# Side-chain replacements in a nanobody against a DNA repair methyltransferase

The starting design was a 124-residue nanobody (VHH) set against methylated-DNA--protein-cysteine methyltransferase from a Magnetococcales bacterium, possibly one domain of the full protein. All structures and binding outcomes described here were computed, and none was measured.

Target sequence: MPLLKTKSGEISYQVKAGALTRLTWGNEYAKNCEDVNVSLELKNYFAGTLKKFNSKVEPEGTIFQKKVWQALLDIPYGTLVTYKDIAKKVNSHPRAVGGAVGKNPIPIIIPCHRVVGSNGALTGFSGGNGLPTKEILIQHEQQNINKEK

Starting nanobody: QVQLVESGGGLVQAGDSLTLSCAASGRTFSTYVMGWFRQHPGKEREFVASIWPITGSTYYADSVKGRFTISRDDVKNMVYLQMNSLKPEDTAVYYCAAIRFRNLPGNLENADYWGQGTQVTVSS

Structure prediction before any mutation:
């Protein structure tokens, strides 16, 4: 089953034509076909040994949303950037970027948790239990940034 | 005017316990990672403990794990460090610090605010 228990909560994911399209906290996609490579990468991410996902993503969205999500994929593991930084990268404004970040259909793998407000606030996270889940992901990466394998 | 003020330091015997307090004023720190750092004579400041604002998760240096406990009271805008089973090597000036998320995973010495420090001296 494409369903994993993690420190951030139970997650499920959807793969179509070899690419991730959705990831959510809960069992919504538990009856779908499992992709064993995606499951292994998620398991290794939460073990602290995987720093970069090789799983393909094909999120549905507008051209602008996809541009923002692609910019998120470039944020290194254990690194935090601001909405202003992303807005600069995609030639936009922080408010528009915040909207696109908040609509990320594949959290964790598209690392929207690595984006914070300029004042340091965690502002906005719709996955799991909201801001507590965002903090768990940030802390997980901080604790494991120097762990190998 | 933003301030962090430590208190509760002093001279104690090895094996004793001591509680440090950090009073914050001038702003609310309920969205900050709060921490304790210490500086041994002639050495650089080193990390002791941190407490995260949303989950309350705690993190400790290996040298104090199991002996020290960090806590926070966001209503009173206070941070505490309970130090048990104190050893002479715990002798240091202890500093309270407040760290915004945007400064992670930075050098922990880059905290946004620091207190003035309180001396803890542990005799043999």

Residues are numbered sequentially along each chain, without an antibody numbering scheme. The nanobody's CDR2 lay along a target helix, with W52 against E135, I138, Q139 and Q142, and I54 against L122, L131, P132 and E135. Its I54 and T55 hydrogen-bonded to the target's E135, and its S57 to Q139. In CDR3, F101 rested on the target's L122 and E135, R102 hydrogen-bonded to the backbone of S118, and P105 lay against G78. This was the first working design, and each step was judged against the working design of the time.

## 1. R100D + L104N

The CDR3 pair R100D + L104N came out behind in the prediction and was dropped. R100 had only grazed the target's N119, and L104 its L80 and Q142, yet the variant could not be placed with confidence. Either the reversed charge or the loss of a hydrophobic side chain may have been responsible.

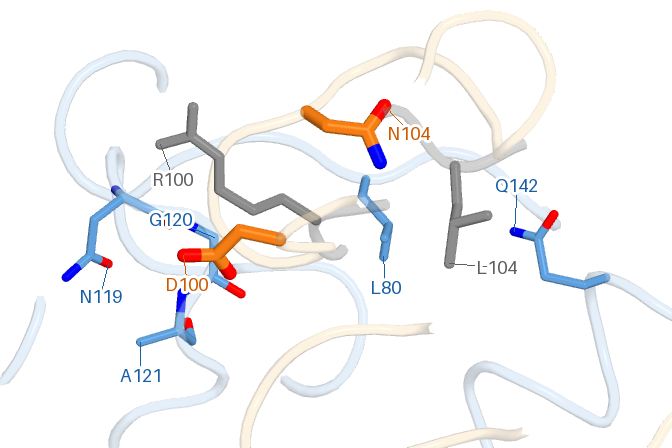
R100D + L104N laid onto the earlier pose near target L80, N119 and Q142, with old side chains in gray, new ones in orange and target residues in blue. Dashes in these pictures mark polar contacts in a single prediction; the description keeps to bonds found in a majority of the models.

## 2. F101Y + R102L

F101Y + R102L, also in CDR3, gave a far better predicted binder, and both replacements entered the working design. Tyrosine kept phenylalanine's contacts with the target's L122 and E135, reached G120 and I138, and hydrogen-bonded to E135, as its added hydroxyl allows. Leucine gave up arginine's bond to the S118 backbone and settled against target L80, V81, T82, V116 and G120. That largely nonpolar patch plausibly suits a hydrocarbon better than a charged group, although the gain cannot be divided between the two changes.

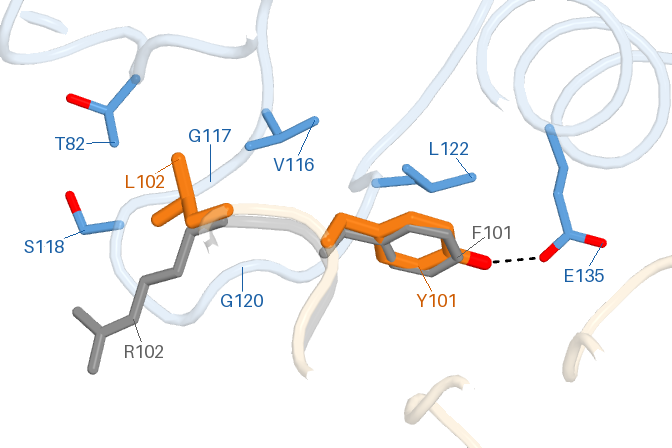
F101Y + R102L with target T82, V116, S118, G120, L122 and E135.

## 3. I54F + L104F

With I54F + L104F, the nanobody fell far behind in the prediction, and the pair was discarded. I54 had fitted against the target's L122, L131, P132 and E135, while L104 lay on Q142. No reliable pose remained. A rigid ring may have been too bulky at either site.

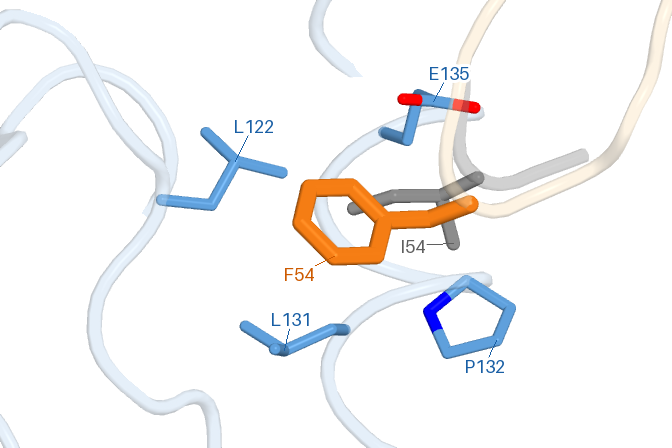
I54F with target L122, L131, P132 and E135.

## 4. L102S

L102S alone made a poorer predicted binder, so leucine stayed. Serine merely brushed the target's T82, V116, G117, S118 and G120, where leucine had sat firmly on the patch. New contacts from the binder's Y101 to V116 and L104 to L80 did not compensate. This suggests that nonpolar bulk at position 102 contributed in its own right.

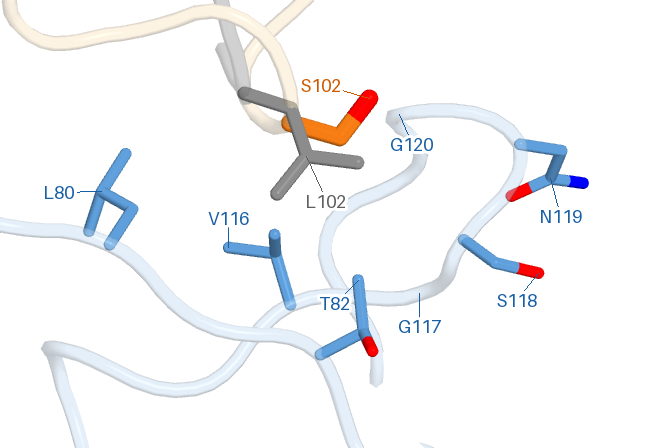
L102S with target L80, T82, V116, S118 and G120.

## 5. G56R

The CDR2 replacement G56R came out ahead in the prediction and was carried forward. Glycine and arginine alike made only marginal contact with the target's E135, so the contacts do not explain the gain. Longer-range attraction to the glutamate is possible, but no salt bridge appeared.

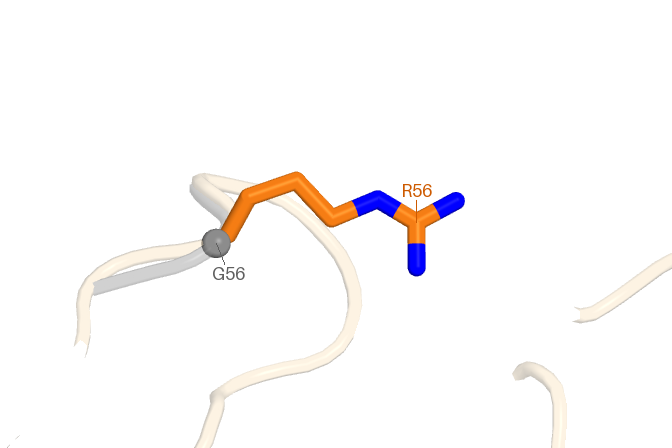
G56R, with no target residue close enough to be drawn.

## 6. P53N + L102F

A much poorer predicted binder resulted from P53N + L102F, and neither was kept. The binder's P53 had scarcely reached the target's E135, whereas L102 covered the patch around T82 and V116. The variant had no dependable placement. Removing proline may have loosened CDR2, or phenylalanine may have outgrown the patch.

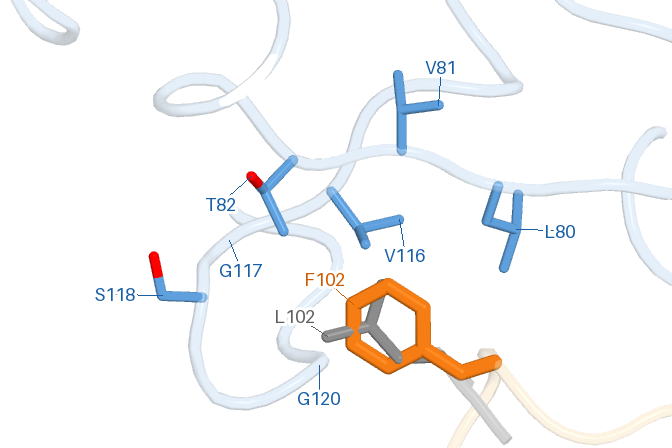
L102F with target L80, V81, T82, V116 and S118.

## 7. Y59Q + G106P

Y59Q + G106P finished about level in the prediction, leaving the working design unchanged. Y59 in CDR2 had hydrogen-bonded to the target's Q139 and leaned on Q143, while glutamine only skimmed Q142 and Q143. Proline in CDR3 lost glycine's faint contact with Q142. The binder's T55 also lost a bond to Q139, and L104 its packing on Q142. These contacts were apparently dispensable, unless the two replacements offset each other.

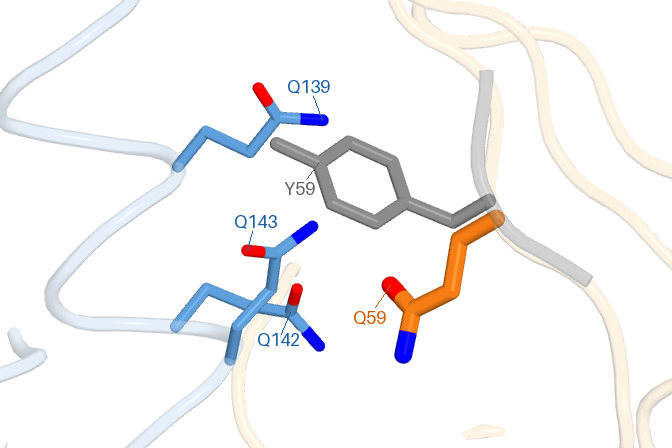
Y59Q with target Q139, Q142 and Q143.

## 8. W52N + R100Y

The prediction put W52N + R100Y far behind, and the pair was set aside. W52 had spanned the target's E135, I138, Q139 and Q142, while R100 only brushed S118 and N119. No confident placement was found. Asparagine cannot cover a helix face as an indole ring does, which makes it a likely cause, though R100Y may share responsibility.

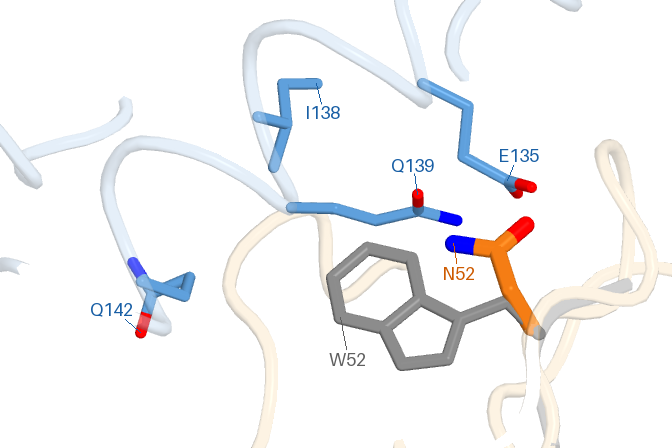
W52N laid onto the earlier pose, with target E135, I138, Q139 and Q142.

## 9. I99V + R100D

I99V + R100D, in CDR3, was a far poorer predicted binder and was not retained. I99 had no persistent target contact and R100 lay only loosely by the target's S118 and N119, so direct contacts do not account for the loss of a reliable pose. Every variant lacking R100 had now lost its pose, hinting at a role in charge or loop shape, but each had carried a second change.

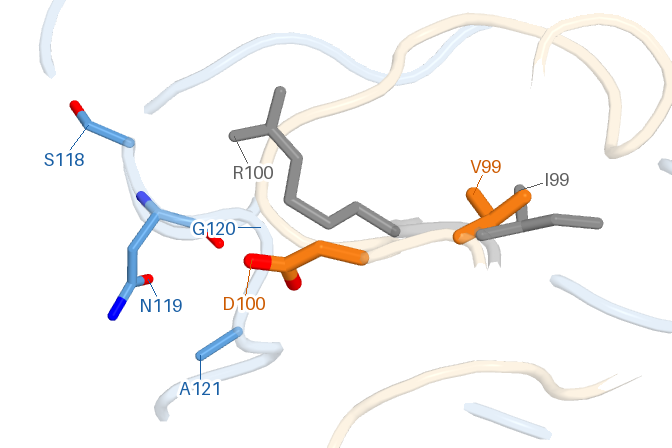
I99V + R100D laid onto the earlier pose, with target S118, N119, G120 and A121.

## 10. T55K

On its own, T55K left the nanobody far behind in the prediction, and threonine was retained. T55 had nestled against the target's P132, E135 and I136, hydrogen-bonding to E135 and Q139. With lysine, no trustworthy pose emerged. Although a positive charge might seem to suit E135, this close fit probably called for a short side chain with a hydroxyl.

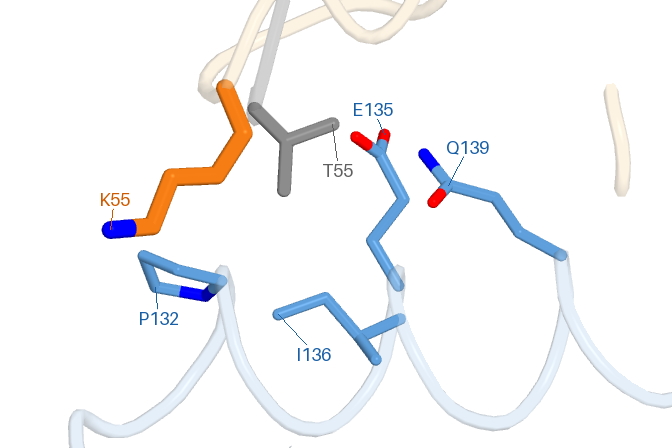
T55K with target P132, E135, I136 and Q139.

## 11. T31R + G106L

T31R + G106L produced a better predicted binder, and both joined the working design. In CDR1, threonine had made no lasting contact, whereas the longer arginine reached the target's A121. In CDR3, leucine lost glycine's slight touch on Q142 and found no steady partner. The gain could have come from the new contact, an indirect effect on CDR3, or both.

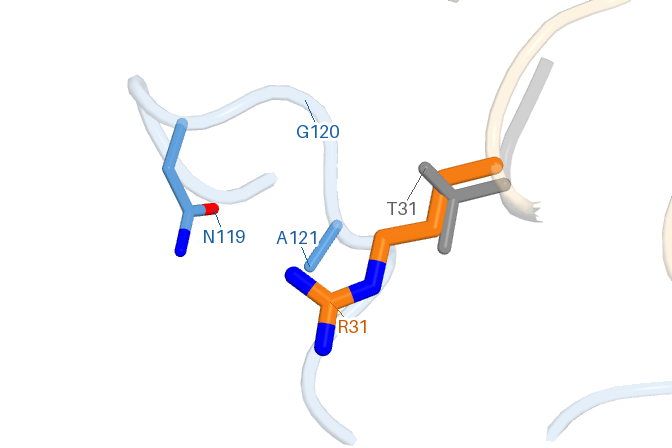
T31R with target N119, G120 and A121.

## 12. L102P

L102P came out far behind in the prediction and was rejected. Leucine had lain across the target's L80, V81, T82, V116 and S118, but the proline variant could not be positioned reliably. Proline has less reach and constrains the backbone, so it may have both uncovered the patch and distorted CDR3.

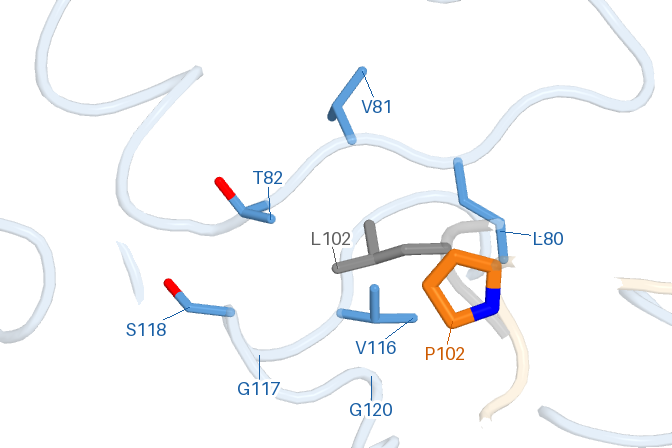
L102P with target L80, V81, T82, V116 and S118.

## 13. R31E

R31E was about as good a predicted binder as the working design, which kept arginine. Glutamate rested on the target's A121 just as arginine had. The sign of the charge therefore seemed unimportant here.

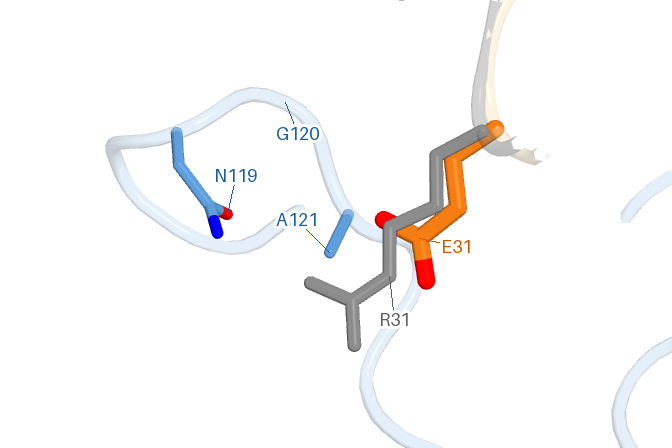
R31E with target N119, G120 and A121.

## 14. R31F

The prediction was likewise little changed by R31F, and arginine again stayed. Phenylalanine made only glancing contact with the target's A121, at no evident cost. Position 31 thus appeared tolerant, and the A121 contact became a doubtful explanation for the gain in step 11.

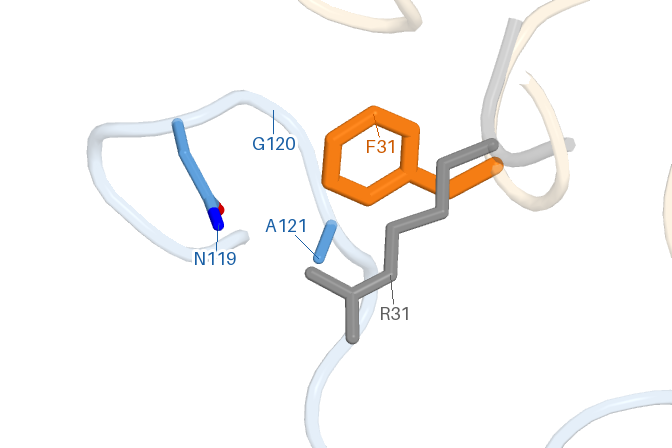
R31F with target N119, G120 and A121.

## 15. Y101P + L104G

Combining Y101P + L104G gave a much poorer predicted binder, and both were discarded. Y101 had lain on the target's L122 and hydrogen-bonded to E135, and L104 had covered Q142. The variant lacked a confident pose, plausibly because it removed both side chains while also altering the flexibility of CDR3.

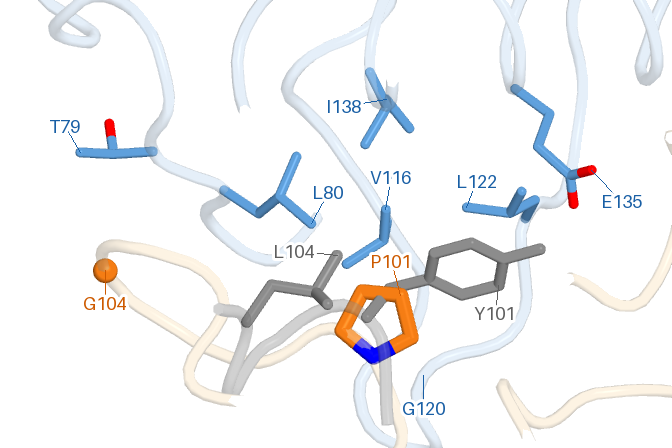
Y101P + L104G with target L80, L122, E135 and I138.

## 16. L104I

L104I fell behind in the prediction, so leucine remained. Both isomers rested against the target's Q142, and the contacts leave the difference unexplained. Isoleucine branches closer to the backbone, which may have suited the loop less well.

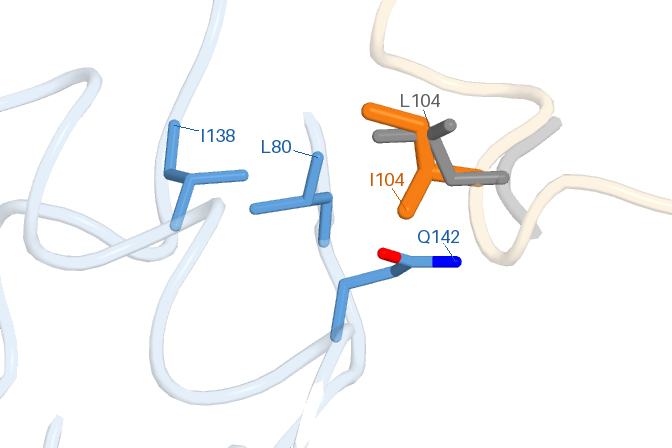
L104I with target L80, I138 and Q142.

## 17. Y101L

The single replacement Y101L was a poorer predicted binder and was not adopted. Leucine kept tyrosine's contact with the target's L122 but lost both the packing and the hydrogen bond to E135. A new contact between the binder's P53 and E135 did not make up for this. The ring's reach, its hydroxyl or both seemed to matter.

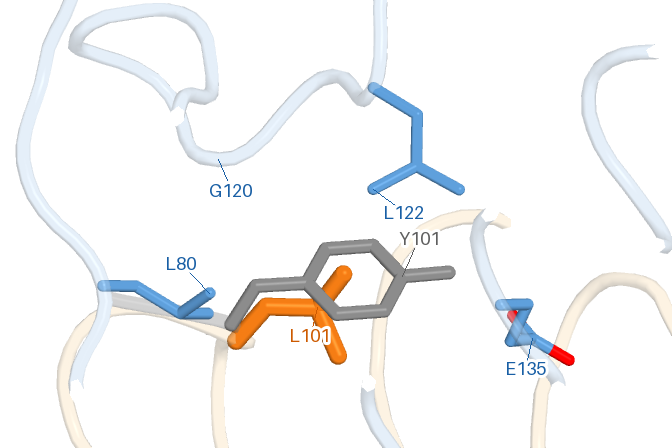
Y101L with target L80, G120, L122 and E135.

## 18. S57P + L104Y

S57P + L104Y came out far behind in the prediction, and the working design stood. Proline, lacking a hydroxyl, lost serine's bond to the target's Q139 and only grazed E135 and Q139. Tyrosine lay on Q142 as leucine had. The binder's Y59, R100 and Y101 gained contacts with Q139, G120 and L80 respectively, but T55 and Y101 lost their packing on E135, and T55 its bond to Q139. Either replacement could have shifted the hold on the helix.

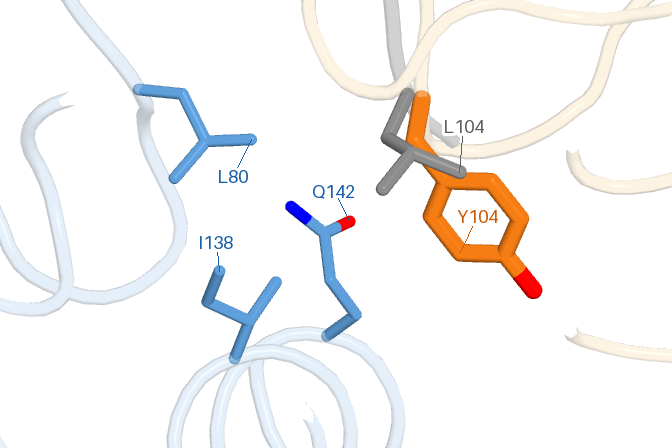
L104Y with target L80, I138 and Q142.

## The resulting design

The best design overall was that of step 11, carrying T31R + G56R + F101Y + R102L + G106L. It was a far better predicted binder than the starting nanobody, and its interface was modelled with confidence.

Final nanobody: QVQLVESGGGLVQAGDSLTLSCAASGRTFSRYVMGWFRQHPGKEREFVASIWPITRSTYYADSVKGRFTISRDDVKNMVYLQMNSLKPEDTAVYYCAAIRYLNLPLNLENADYWGQGTQVTVSS

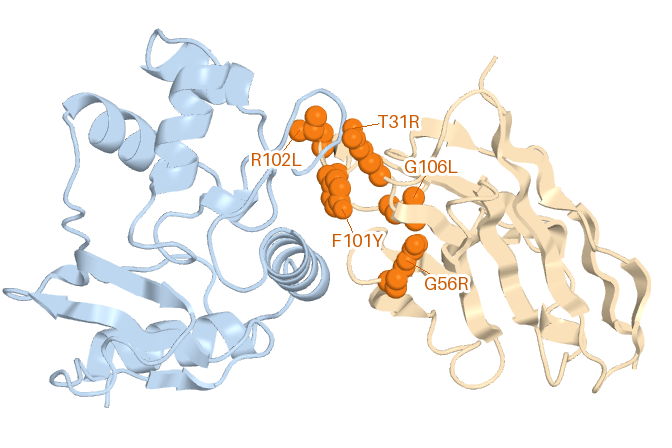
The whole final complex, with the target in pale blue, the binder in pale orange and the side chains that differ from the start as orange spheres.

## What the target wants from a binder

The predictions favor a binder that holds both the target helix around E135 and Q139 and the loop patch formed by L80, V81, T82 and V116. On the helix, the clearest preferences were a short, hydrogen-bonding threonine at binder position 55 and a tyrosine at 101 spanning the target's L122 and E135. The binder's broad W52, aliphatic I54 and small polar S57 completed this surface, though they were changed only in pairs. On the patch, the predictions favor a medium-sized hydrophobic side chain, leucine, at 102.

At the binder's periphery, leucine was preferred to isoleucine at 104 and arginine to glycine at 56, for reasons the contacts did not reveal. Position 31 accepted positive, negative and aromatic side chains, and L106 was never assessed alone.

The predictions argue against lysine at binder position 55, leucine at 101, and serine or proline at 102. Paired replacements suggest more tentative caution about shrinking W52, removing R100, placing proline at 57 or 101, and putting aromatic rings at 54, 102 or 104.